# Designing a minibinder against the arginine-rich face of an rRNA methyltransferase

The target here is ribosomal RNA small subunit methyltransferase I, an enzyme that methylates the RNA of the small ribosomal subunit. The binder is a 90-residue helical minibinder. The site poses a mixed problem: a cluster of arginines and lysines sits beside a few greasy side chains and some small polar ones. A binder has to answer the positive charge, cover the greasy spots and avoid leaving polar groups unsatisfied. Which of its residues matter most for that?

Both structures and outcomes below come from a computer model, so read every effect as likely but untested. Each step is compared with the best design so far, the parent sequence, which changes only when a step improves on it.

Target sequence: MKNDGSLYVISTPIGNRDDITLRALQVLKKCDIIASEDTRHSGSLMSHYGIKGTFLSYNDRNKNRRIPLILNMLKEGKNIGLVSDAGTPLISDPGYQIVQAVIRENIEIIPIPGPSAILTALSVSGMPTDAFAFYGFIPKKGKRRKLILNSIGNTWTTSILFESPLRIKETLKAIYEYCGNRKVVLARELTKIYEEFIRGDIEILLQKIDNNEIKLKGEIVLLIEGNKNV

Starting binder, the first parent sequence: SELTPEEREAKAEEYLRISRLEFGADAYYFLKEEGMTKEQAKKKIMDEYRRNITFTDFTEEEKEALIKKQEAWLDKVLDEYEAEIKKEEQ

In silico complex, binder last:
């Protein structure tokens, strides 16, 4: 009887190695191959937990070439663990094509839950959590950028973005222009030693940035309050 | 658990097959695009291969044999790659 292997989509820590789940560790130890965006990072992370394995990269540059190879290994009966550099694989990266391909081939795909920067920031934001939209990093320019900013402006729900320290000031200004002086939460360095949450309206945050009262370093999750007039 | 010599050899051959996807022509292409010479790119690929194999549970003797096999294979791959570029330029 032919037995296909399974693809495991495995969440990893977003900044604190203690955040890995017991189930993630057990599954990673059983995988024949660990696929990740950066095998140097994932290999080092797994070594911290005493996990040995064969590491293969899967990223935007090579996804079209890797998908057929990964499918063939799964059909050979290999179990493959897919991890990202941090958090839940594929959420912030449009590399979901491997998931589509595995589903099309009727190969088993199993999620192993764990840390998420989105849910972590939202849970302590003080903003409504019953409905929200996540837009990742917004485009630097073009029609897609305008559509996202208009969506943030028109929705009653909480909006969530990833942003870099280099772009956060420009992004806050753009949200102000499209949406008005919305309440926002800037969450930086989640789960790390210098974890910080800055709450206020956009004008206050921009003023703090201009006055060097916010350390623009590290990874940022930005939450924007919904439109109260909708 | 204890693997037979045949099972260990199969495991080593599988590692070579999979790792050659990572540490071969594709890697060389991108390093050349970054401006590396053939010698610089080979060194970097082999340095990364040596690091990658540390994440496995092969014995030190097995790792050394795999590294030697990989380097010989990589030399051939890089020579073939460079020969193909010359044909396209003509």
């Amino acid at each position: 009887m032919k037995n296909d292997g399974s693809l495991y989509v495995i969440s990893t820590p977003i900044g604190n190695r203690d955040d890995i789940t017991l189930r993630a560790l057990q599954v990673l130890k059983k995988c024949d191959i660990i696929a990740s965006e950066d095998t140097r990072h994932s290999g080092s992370l797994m070594s911290h937990y005493g996990i040995k394995g064969t590491f293969l990269s899967y990223n935007d540059r090579n996804k079209n070439r890797r998908i057929p190879l990964i499918l063939n290994m799964l059909k050979e009966g290999k179990n493959i663990g897919l991890v990202s550099d941090a958090g839940t694989p594929l959420i912030s990266d449009p590399g979901y094509q491997i998931v589509q391909a595995v589903i099309r081939e009727n190969i088993e795909i199993i999620p192993i839950p764990g840390p998420s920067a989105i849910l972590t920031a939202l849970s302590v934001s003080g903003m409504p959590t019953d409905a929200f939209a996540f837009y990742g990093f917004i485009p630097k320019k073009g029609k897609r950028r305008k559509l996202i900013l208009n969506s943030i402006g028109n929705t009653w729900t909480t909006s969530i973005l990833f942003e870099s320290p280099l772009r956060i000031k420009e992004t806050l200004k753009a949200i102000y222009e499209y949406c008005g002086n919305r309440k926002v939460v800037l969450a930086r360095e989640l789960t790390k030693i210098y974890e910080e949450f800055i709450r206020g309206d956009i004008e206050i945050l921009l003023q703090k940035i201009d006055n060097n009262e916010i350390k623009l370093k590290g990874e940022i999750v930005l939450l924007i309050e919904g439109n109260k007039n909708v | 658990s204890e693997l037979t010599p045949e099972e260990r050899e199969a495991k080593a051959e599988e590692y070579l097959r999979i790792s050659r996807l990572e540490f071969g022509a594709d890697a060389y292409y991108f390093l050349k695009e970054e401006g590396m010479t053939k010698e610089q790119a080979k060194k970097k690929i082999m340095d990364e291969y040596r690091r990658n194999i540390t994440f496995t549970d092969f014995t030190e003797e097995e790792k050394e044999a795999l590294i030697k096999k990989q380097e010989a294979w990589l030399d051939k791959v890089l020579d073939e790659y460079e020969a193909e570029i010359k044909k396209e330029e003509q």

On the target, R40, R61, R65, R66, K52 and K78 supply the positive charge, E76 is a lone acid among them, and I33, F55, L56, L69 and M73 are the greasy part.

## 1. K44E and Y49F

Both mutations are in the binder's helix 2. Neither K44 nor Y49 had a steady contact with the target. The pair is predicted to bind better, and both were carried into the parent sequence. E44 formed a salt bridge with the target's R40, while F49 still touched nothing. An acid facing an arginine is a plausible reason, but the two mutations were not separated.

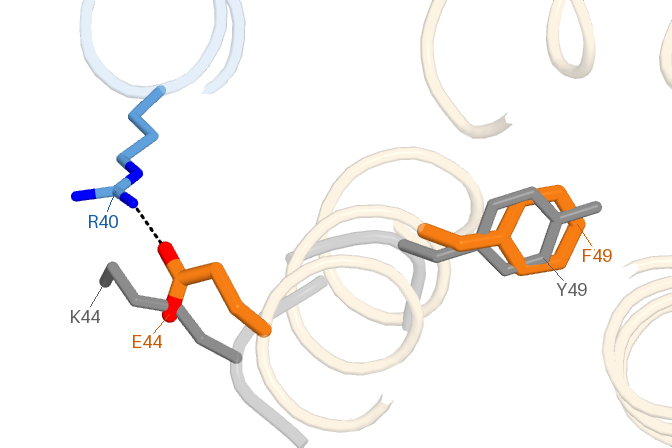
Close-up of K44E and Y49F with the target's R40; the old side chains are gray, the new ones orange and the target blue. Throughout, dashed lines are the polar contacts of just the one model drawn; the text follows the consensus of the predictions, so the two can differ.

## 2. F55Y

Binder F55, in helix 2, packed against the target's G43 and its F55, and its backbone hydrogen-bonded to the backbone of G53. The mutation adds a hydroxyl to the ring. It is expected to leave affinity about where it was, so the parent sequence stayed. Y55 kept all of those contacts, though binder N52 lost a hydrogen bond to the backbone of the target's F55. Probably the aromatic ring matters more here than the hydroxyl.

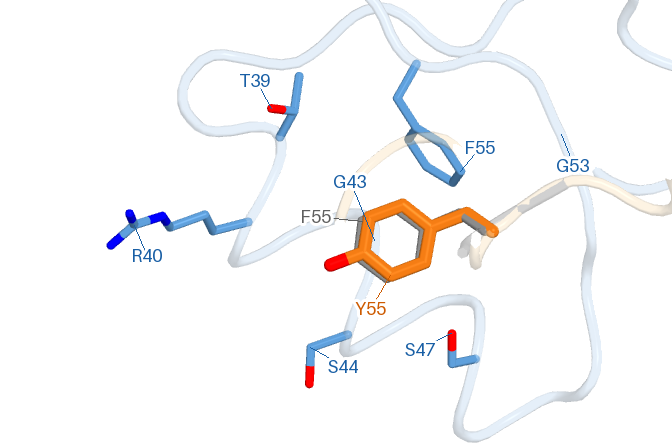
Close-up of binder F55Y with target residues T39, R40, G43, S44, S47, G53 and F55.

## 3. F30V

F30, in helix 1, lay against the target's R61. Valine is smaller and not aromatic. The predicted change in binding is negligible, and the mutation was not kept. V30 made only slight contact with R61, and E44 lost its salt bridge with R40, while the backbone of binder T54 gained a hydrogen bond to K52. The contact with R61 may simply have contributed little in this parent.

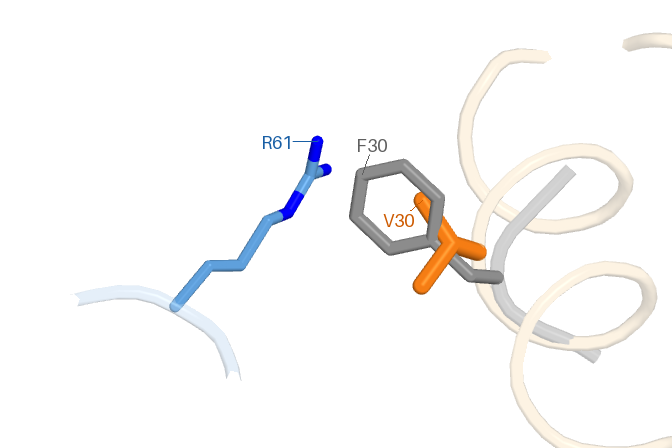
Close-up of F30V with the target's R61.

## 4. E14K and T56N

E14, in helix 1, made a salt bridge with the target's K78 but also sat near E76, a like charge. T56, in a loop, had only light contact with K52 and G53. Together the mutations are predicted to bind much worse, and the parent sequence was retained. The model could not place this binder with confidence, so there are no new contacts to interpret. Reversing the charge opposite K78 may have hurt, but T56N could share the blame.

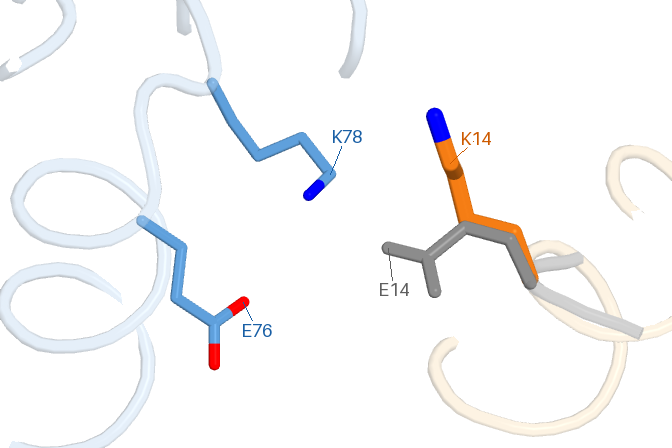
Close-up of E14K with the target's E76 and K78.

## 5. N52F

N52, in helix 2, hydrogen-bonded through its side chain to the backbone of the target's F55. Phenylalanine trades that polar group for a large greasy ring. This is expected to reduce affinity severely, so it was dropped. Again no trustworthy placement emerged. A likely reason is that phenylalanine's side chain cannot hydrogen-bond.

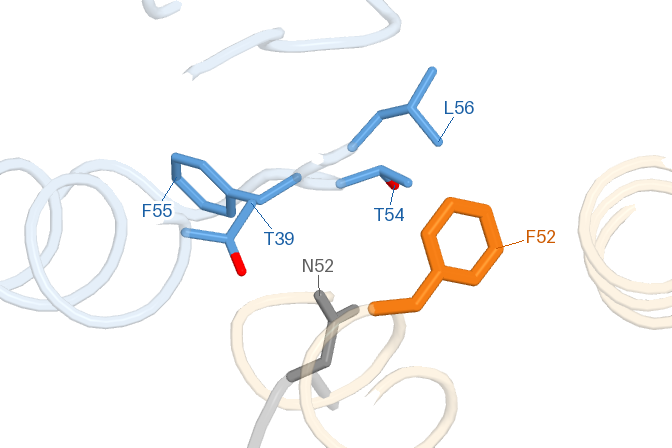
Close-up of N52F with target residues T39, T54, F55 and L56.

## 6. E48W

E48, in helix 2, held the target's R40 in a salt bridge. Tryptophan could still lie against an arginine, but without a charge. The mutation is predicted to bind far worse, and the parent sequence stood. W48 did pack against R40, while N52 lost its hydrogen bond to the backbone of the target's F55. It seems that stacking did not make up for the missing negative charge.

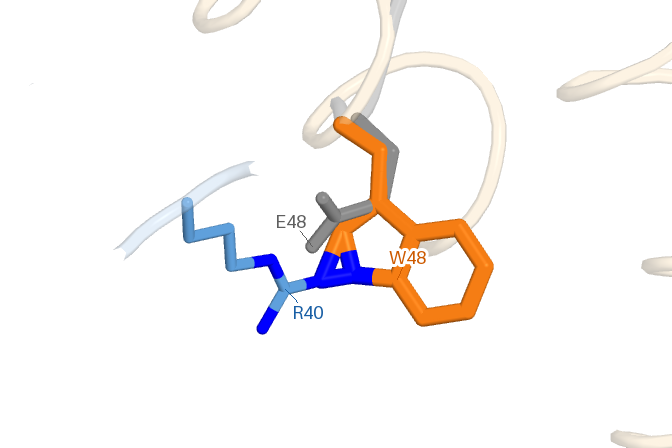
Close-up of E48W with the target's R40.

## 7. E82K

E82 is in helix 3 and had no steady contact with the target. The mutation reverses its charge. It is expected to enhance affinity by a large margin, and K82 joined the parent sequence. K82 did not touch the target either. Elsewhere, D26 added a salt bridge with R66, E44 paired with R61, and E22 shifted from S57 towards R66, while I18 lost its packing on the target's T54. These contacts do not show how a distant lysine would cause such a gain, so the reason remains open.

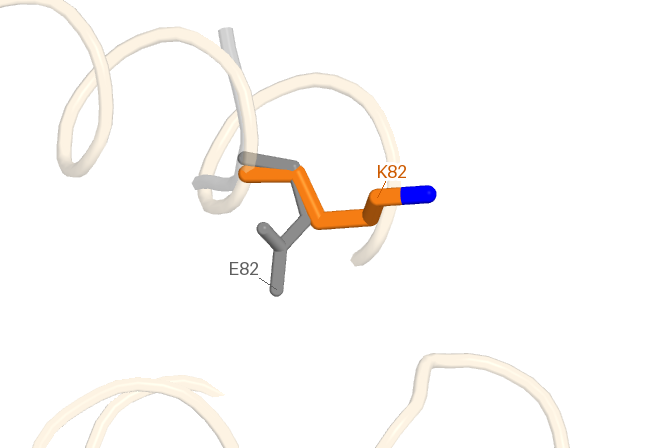
Close-up of E82K, with the old binder laid onto the new pose and no target residue close enough to be drawn.

## 8. Y15F and F55Y

Y15, in helix 1, packed on the target's T54. Binder F55 was in contact with G43, F55 and G53 as before. One mutation removes a hydroxyl and the other adds one. The pair is predicted to bind about as well as the parent sequence, which was left unchanged. Both new residues kept the old contacts, which fits the idea that the rings do most of the work at these positions.

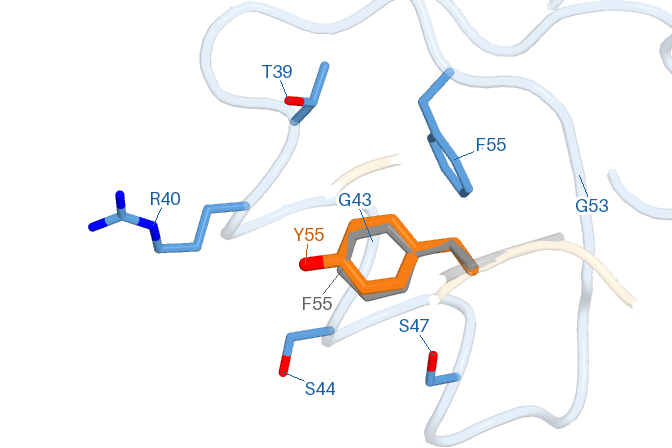
Close-up of binder F55Y with target residues T39, R40, G43, S44, S47, G53 and F55.

## 9. E14K and E34W

Both residues are in helix 1. E14 bridged K78 while sitting near E76, and E34 made a salt bridge with R61. The combination is expected to hurt binding badly, and neither mutation was kept. K14 and W34 both ended up without a steady target contact, and F30 and E44 lost their contacts with R61. Removing two acids that faced basic residues is a reasonable explanation, though their shares cannot be separated.

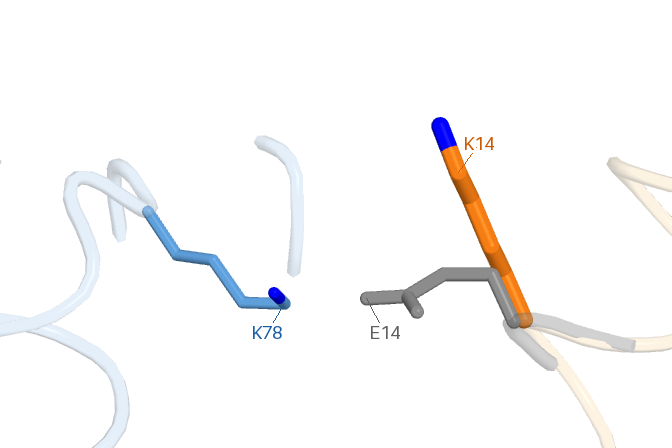
Close-up of E14K with the target's K78.

## 10. E22A

E22, in helix 1, looked busy: it made a salt bridge with R66, a hydrogen bond to the backbone of S57, and packed on L56 and R66. Alanine removes nearly all of that side chain. Even so, predicted binding barely moved, and the parent sequence stayed. The backbone of A22 hydrogen-bonded to R66, and binder F55 now packed on R40. These replacement contacts may have offset the loss.

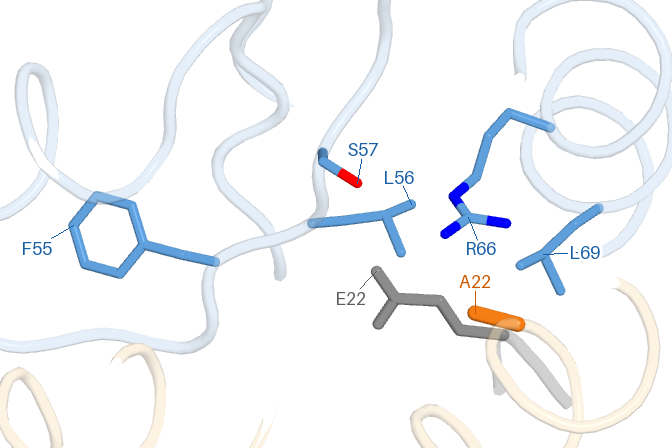
Close-up of E22A with target residues F55, L56, S57, R66 and L69.

## 11. Y29R

Y29, in helix 1, packed against the target's R65. Arginine is long enough to reach the surface but carries a positive charge. It is predicted to bind worse, so the parent sequence was kept. R29 made only faint contact with R61 and N62. D26 lost its salt bridge with R65 and E34 its bridge with R61, although E33 picked up R65. Another positive charge among arginines is probably unfavorable.

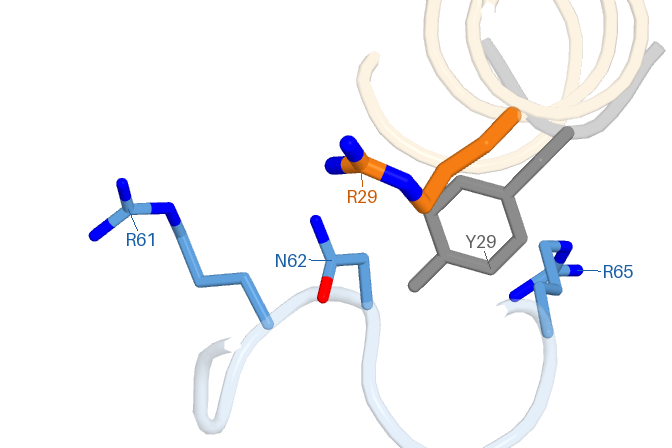
Close-up of Y29R with target residues R61, N62 and R65.

## 12. N52Q

In the current parent sequence, N52 hydrogen-bonded to the target's T39. Glutamine keeps the amide and lengthens the side chain. It is expected to make little difference, and it was not adopted. Q52 packed on the target's F55, while E48 took up a hydrogen bond to T39. Glutamine is still polar, unlike the phenylalanine tried earlier, which may be why it was tolerated.

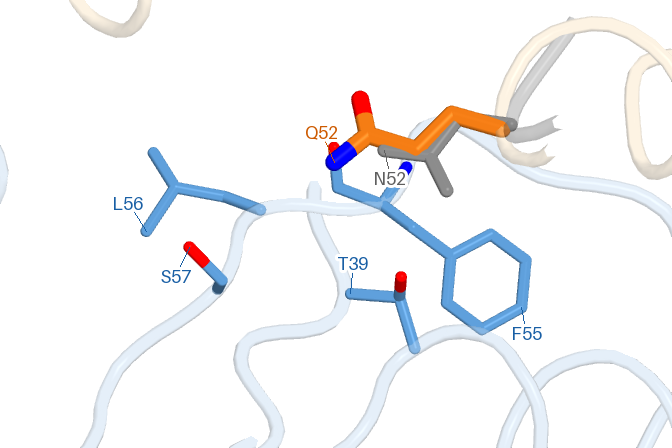
Close-up of N52Q with target residues T39, F55, L56 and S57.

## 13. I18W and Y29D

I18, in helix 1, packed on I33, M73 and K78. Y29 packed on R65. The mutations bring in a much larger ring and an acid. Together they are predicted to bind worse, and the parent sequence held. W18 moved to L69, N72, M73 and E76, leaving I33, while D29 gained a salt bridge with R65. The bulk of tryptophan may fit poorly, but either mutation could be responsible.

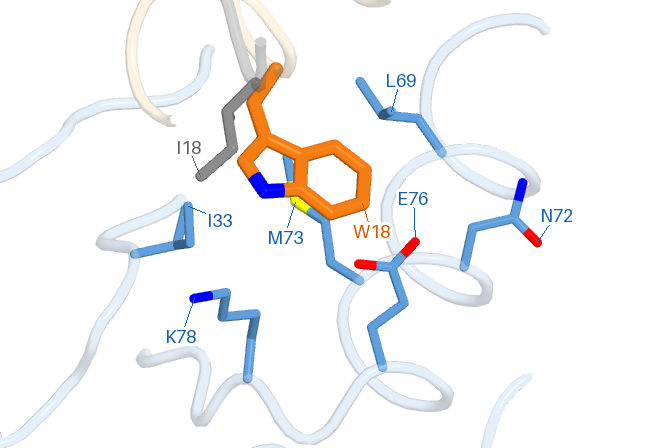
Close-up of I18W with target residues I33, L69, N72, M73, E76 and K78.

## 14. D26Q

D26, in helix 1, made salt bridges with both R65 and R66. Glutamine is polar but uncharged. The mutation is expected to reduce affinity drastically, and it was rejected. Q26 kept only a hydrogen bond to R66, and F30, E34 and E44 all lost their contacts with R61. The likely reason is the loss of a negative charge between two arginines.

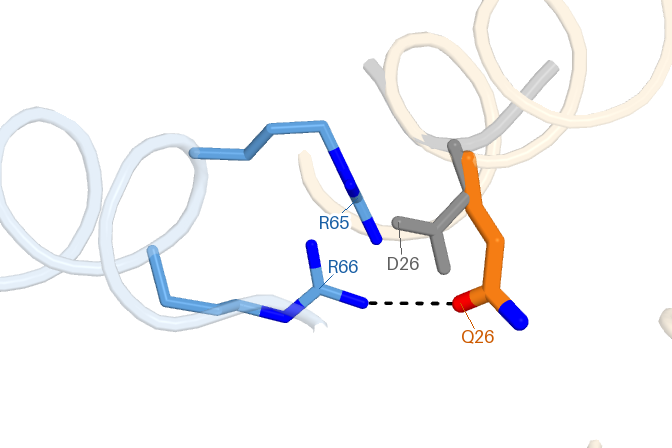
Close-up of D26Q with the target's R65 and R66.

## 15. D79V

D79, in helix 3, had no steady contact with the target. Valine removes its charge. Predicted affinity stayed about the same, as did the parent sequence. V79 touched nothing on the target, which fits the flat result.

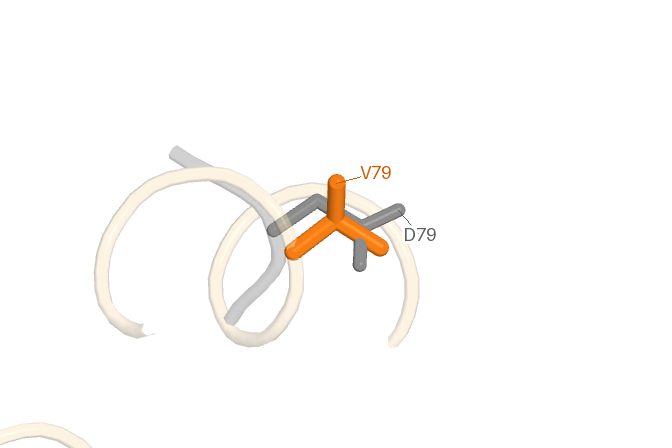
Close-up of D79V, with no target residue close enough to be drawn.

## 16. A12G

A12, in helix 1, was also clear of the target. Glycine usually makes a helix more flexible. The mutation is expected neither to help nor to hurt noticeably, and it was not carried forward. G12 made no steady contact, so the interface offers nothing more to explain.

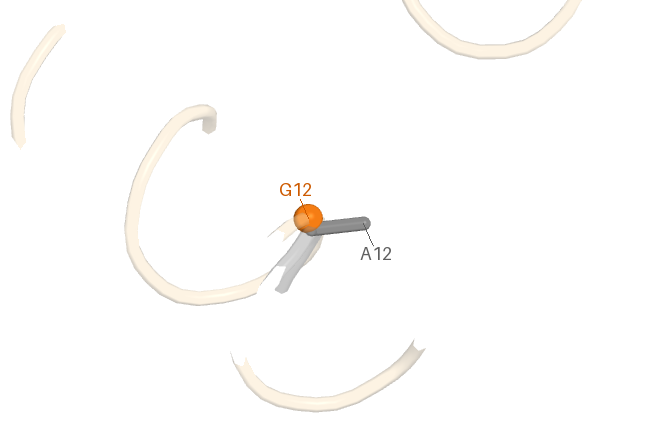
Close-up of A12G, with no target residue close enough to be drawn.

## 17. E22D and F30M

E22 had the contacts with L56, S57 and R66 described above, and F30 packed on R61. Aspartate is a shorter acid, and methionine is greasy but not aromatic. The pair is predicted to bind worse, leaving the parent sequence in place. D22 kept its salt bridge with R66 and reached L69, but lost the hydrogen bond to S57, and M30 had little hold on R61. The weaker contact at R61 may contribute, but the mutations were not isolated.

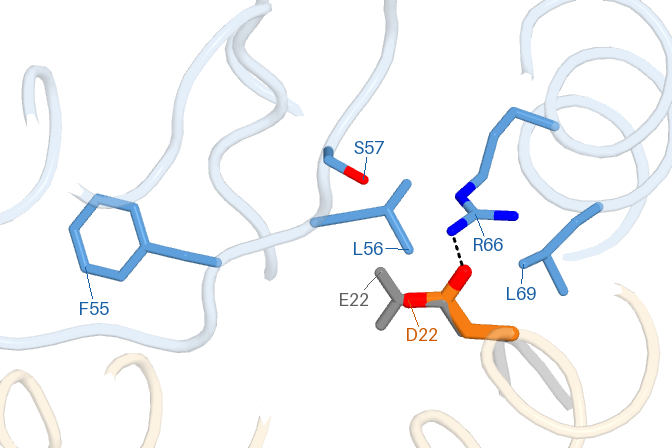
Close-up of E22D with target residues F55, L56, S57, R66 and L69.

## 18. D26N and Y29P

D26 bridged R65 and R66, and Y29 packed on R65. Asparagine removes the charge, and proline is poorly suited to the middle of a helix. Together they are expected to hurt binding severely, and the parent sequence was kept. N26 retained a hydrogen bond to R65, P29 touched nothing steadily, and the contacts of F30, E34 and E44 with R61 were gone. Loss of charge at D26 fits, but proline may have done as much damage.

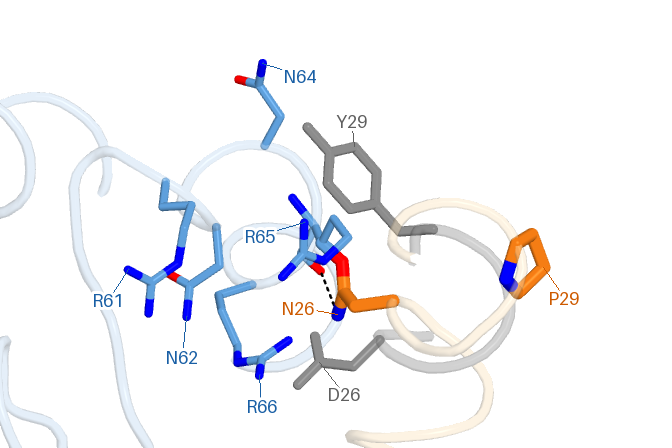
Close-up of D26N and Y29P with target residues R61, N62, N64, R65 and R66.

## The design that came out best

The best design is the parent sequence from step 7, carrying K44E, Y49F and E82K. It is predicted to bind much better than the starting binder.

Final sequence: SELTPEEREAKAEEYLRISRLEFGADAYYFLKEEGMTKEQAKKEIMDEFRRNITFTDFTEEEKEALIKKQEAWLDKVLDEYKAEIKKEEQ

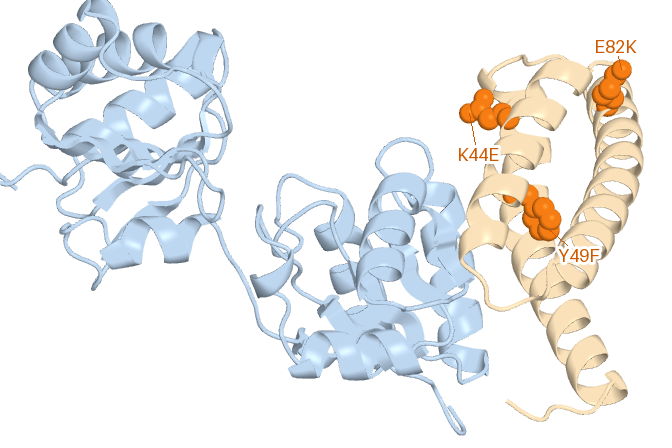
The whole final complex, with the target pale blue, the binder pale orange and the side chains that differ from the start shown as orange spheres.

## What this target wants from a binder

The predictions favor negative charge facing the target's arginines, but only at certain positions. D26 is the clearest case: it needs its full charge, since glutamine alone was strongly unfavorable and asparagine also fared badly, though alongside Y29P. E48 also appears to want an acid, judging by tryptophan in the earlier parent. E44 is promising opposite R40 or R61, but it arrived together with Y49F. E22 is a useful warning, because alanine there cost almost nothing: a salt bridge in a model is not proof of importance.

Position 29 favors an aromatic side chain against R65, and arginine should be avoided there. Aspartate and proline also appeared in weaker designs, but never alone. Position 52 needs a polar side chain: asparagine and glutamine both serve, while phenylalanine does not. Binder position 55 accepts either phenylalanine or tyrosine, and position 15 seems to do the same.

Some positions remain uncertain. Lysine at 14 appeared in two very poor designs, each with a partner mutation, so keeping the acid opposite K78 is prudent rather than proven. The same goes for E34 opposite R61 and for isoleucine at 18 in the greasy pocket. F30 tolerated valine in an earlier parent, and methionine was tried only with E22D.

Away from the contacts, A12G and D79V changed little, yet E82K came with a large predicted gain that the interface does not explain. Residues outside the interface are therefore worth testing too, with less confidence about why they work.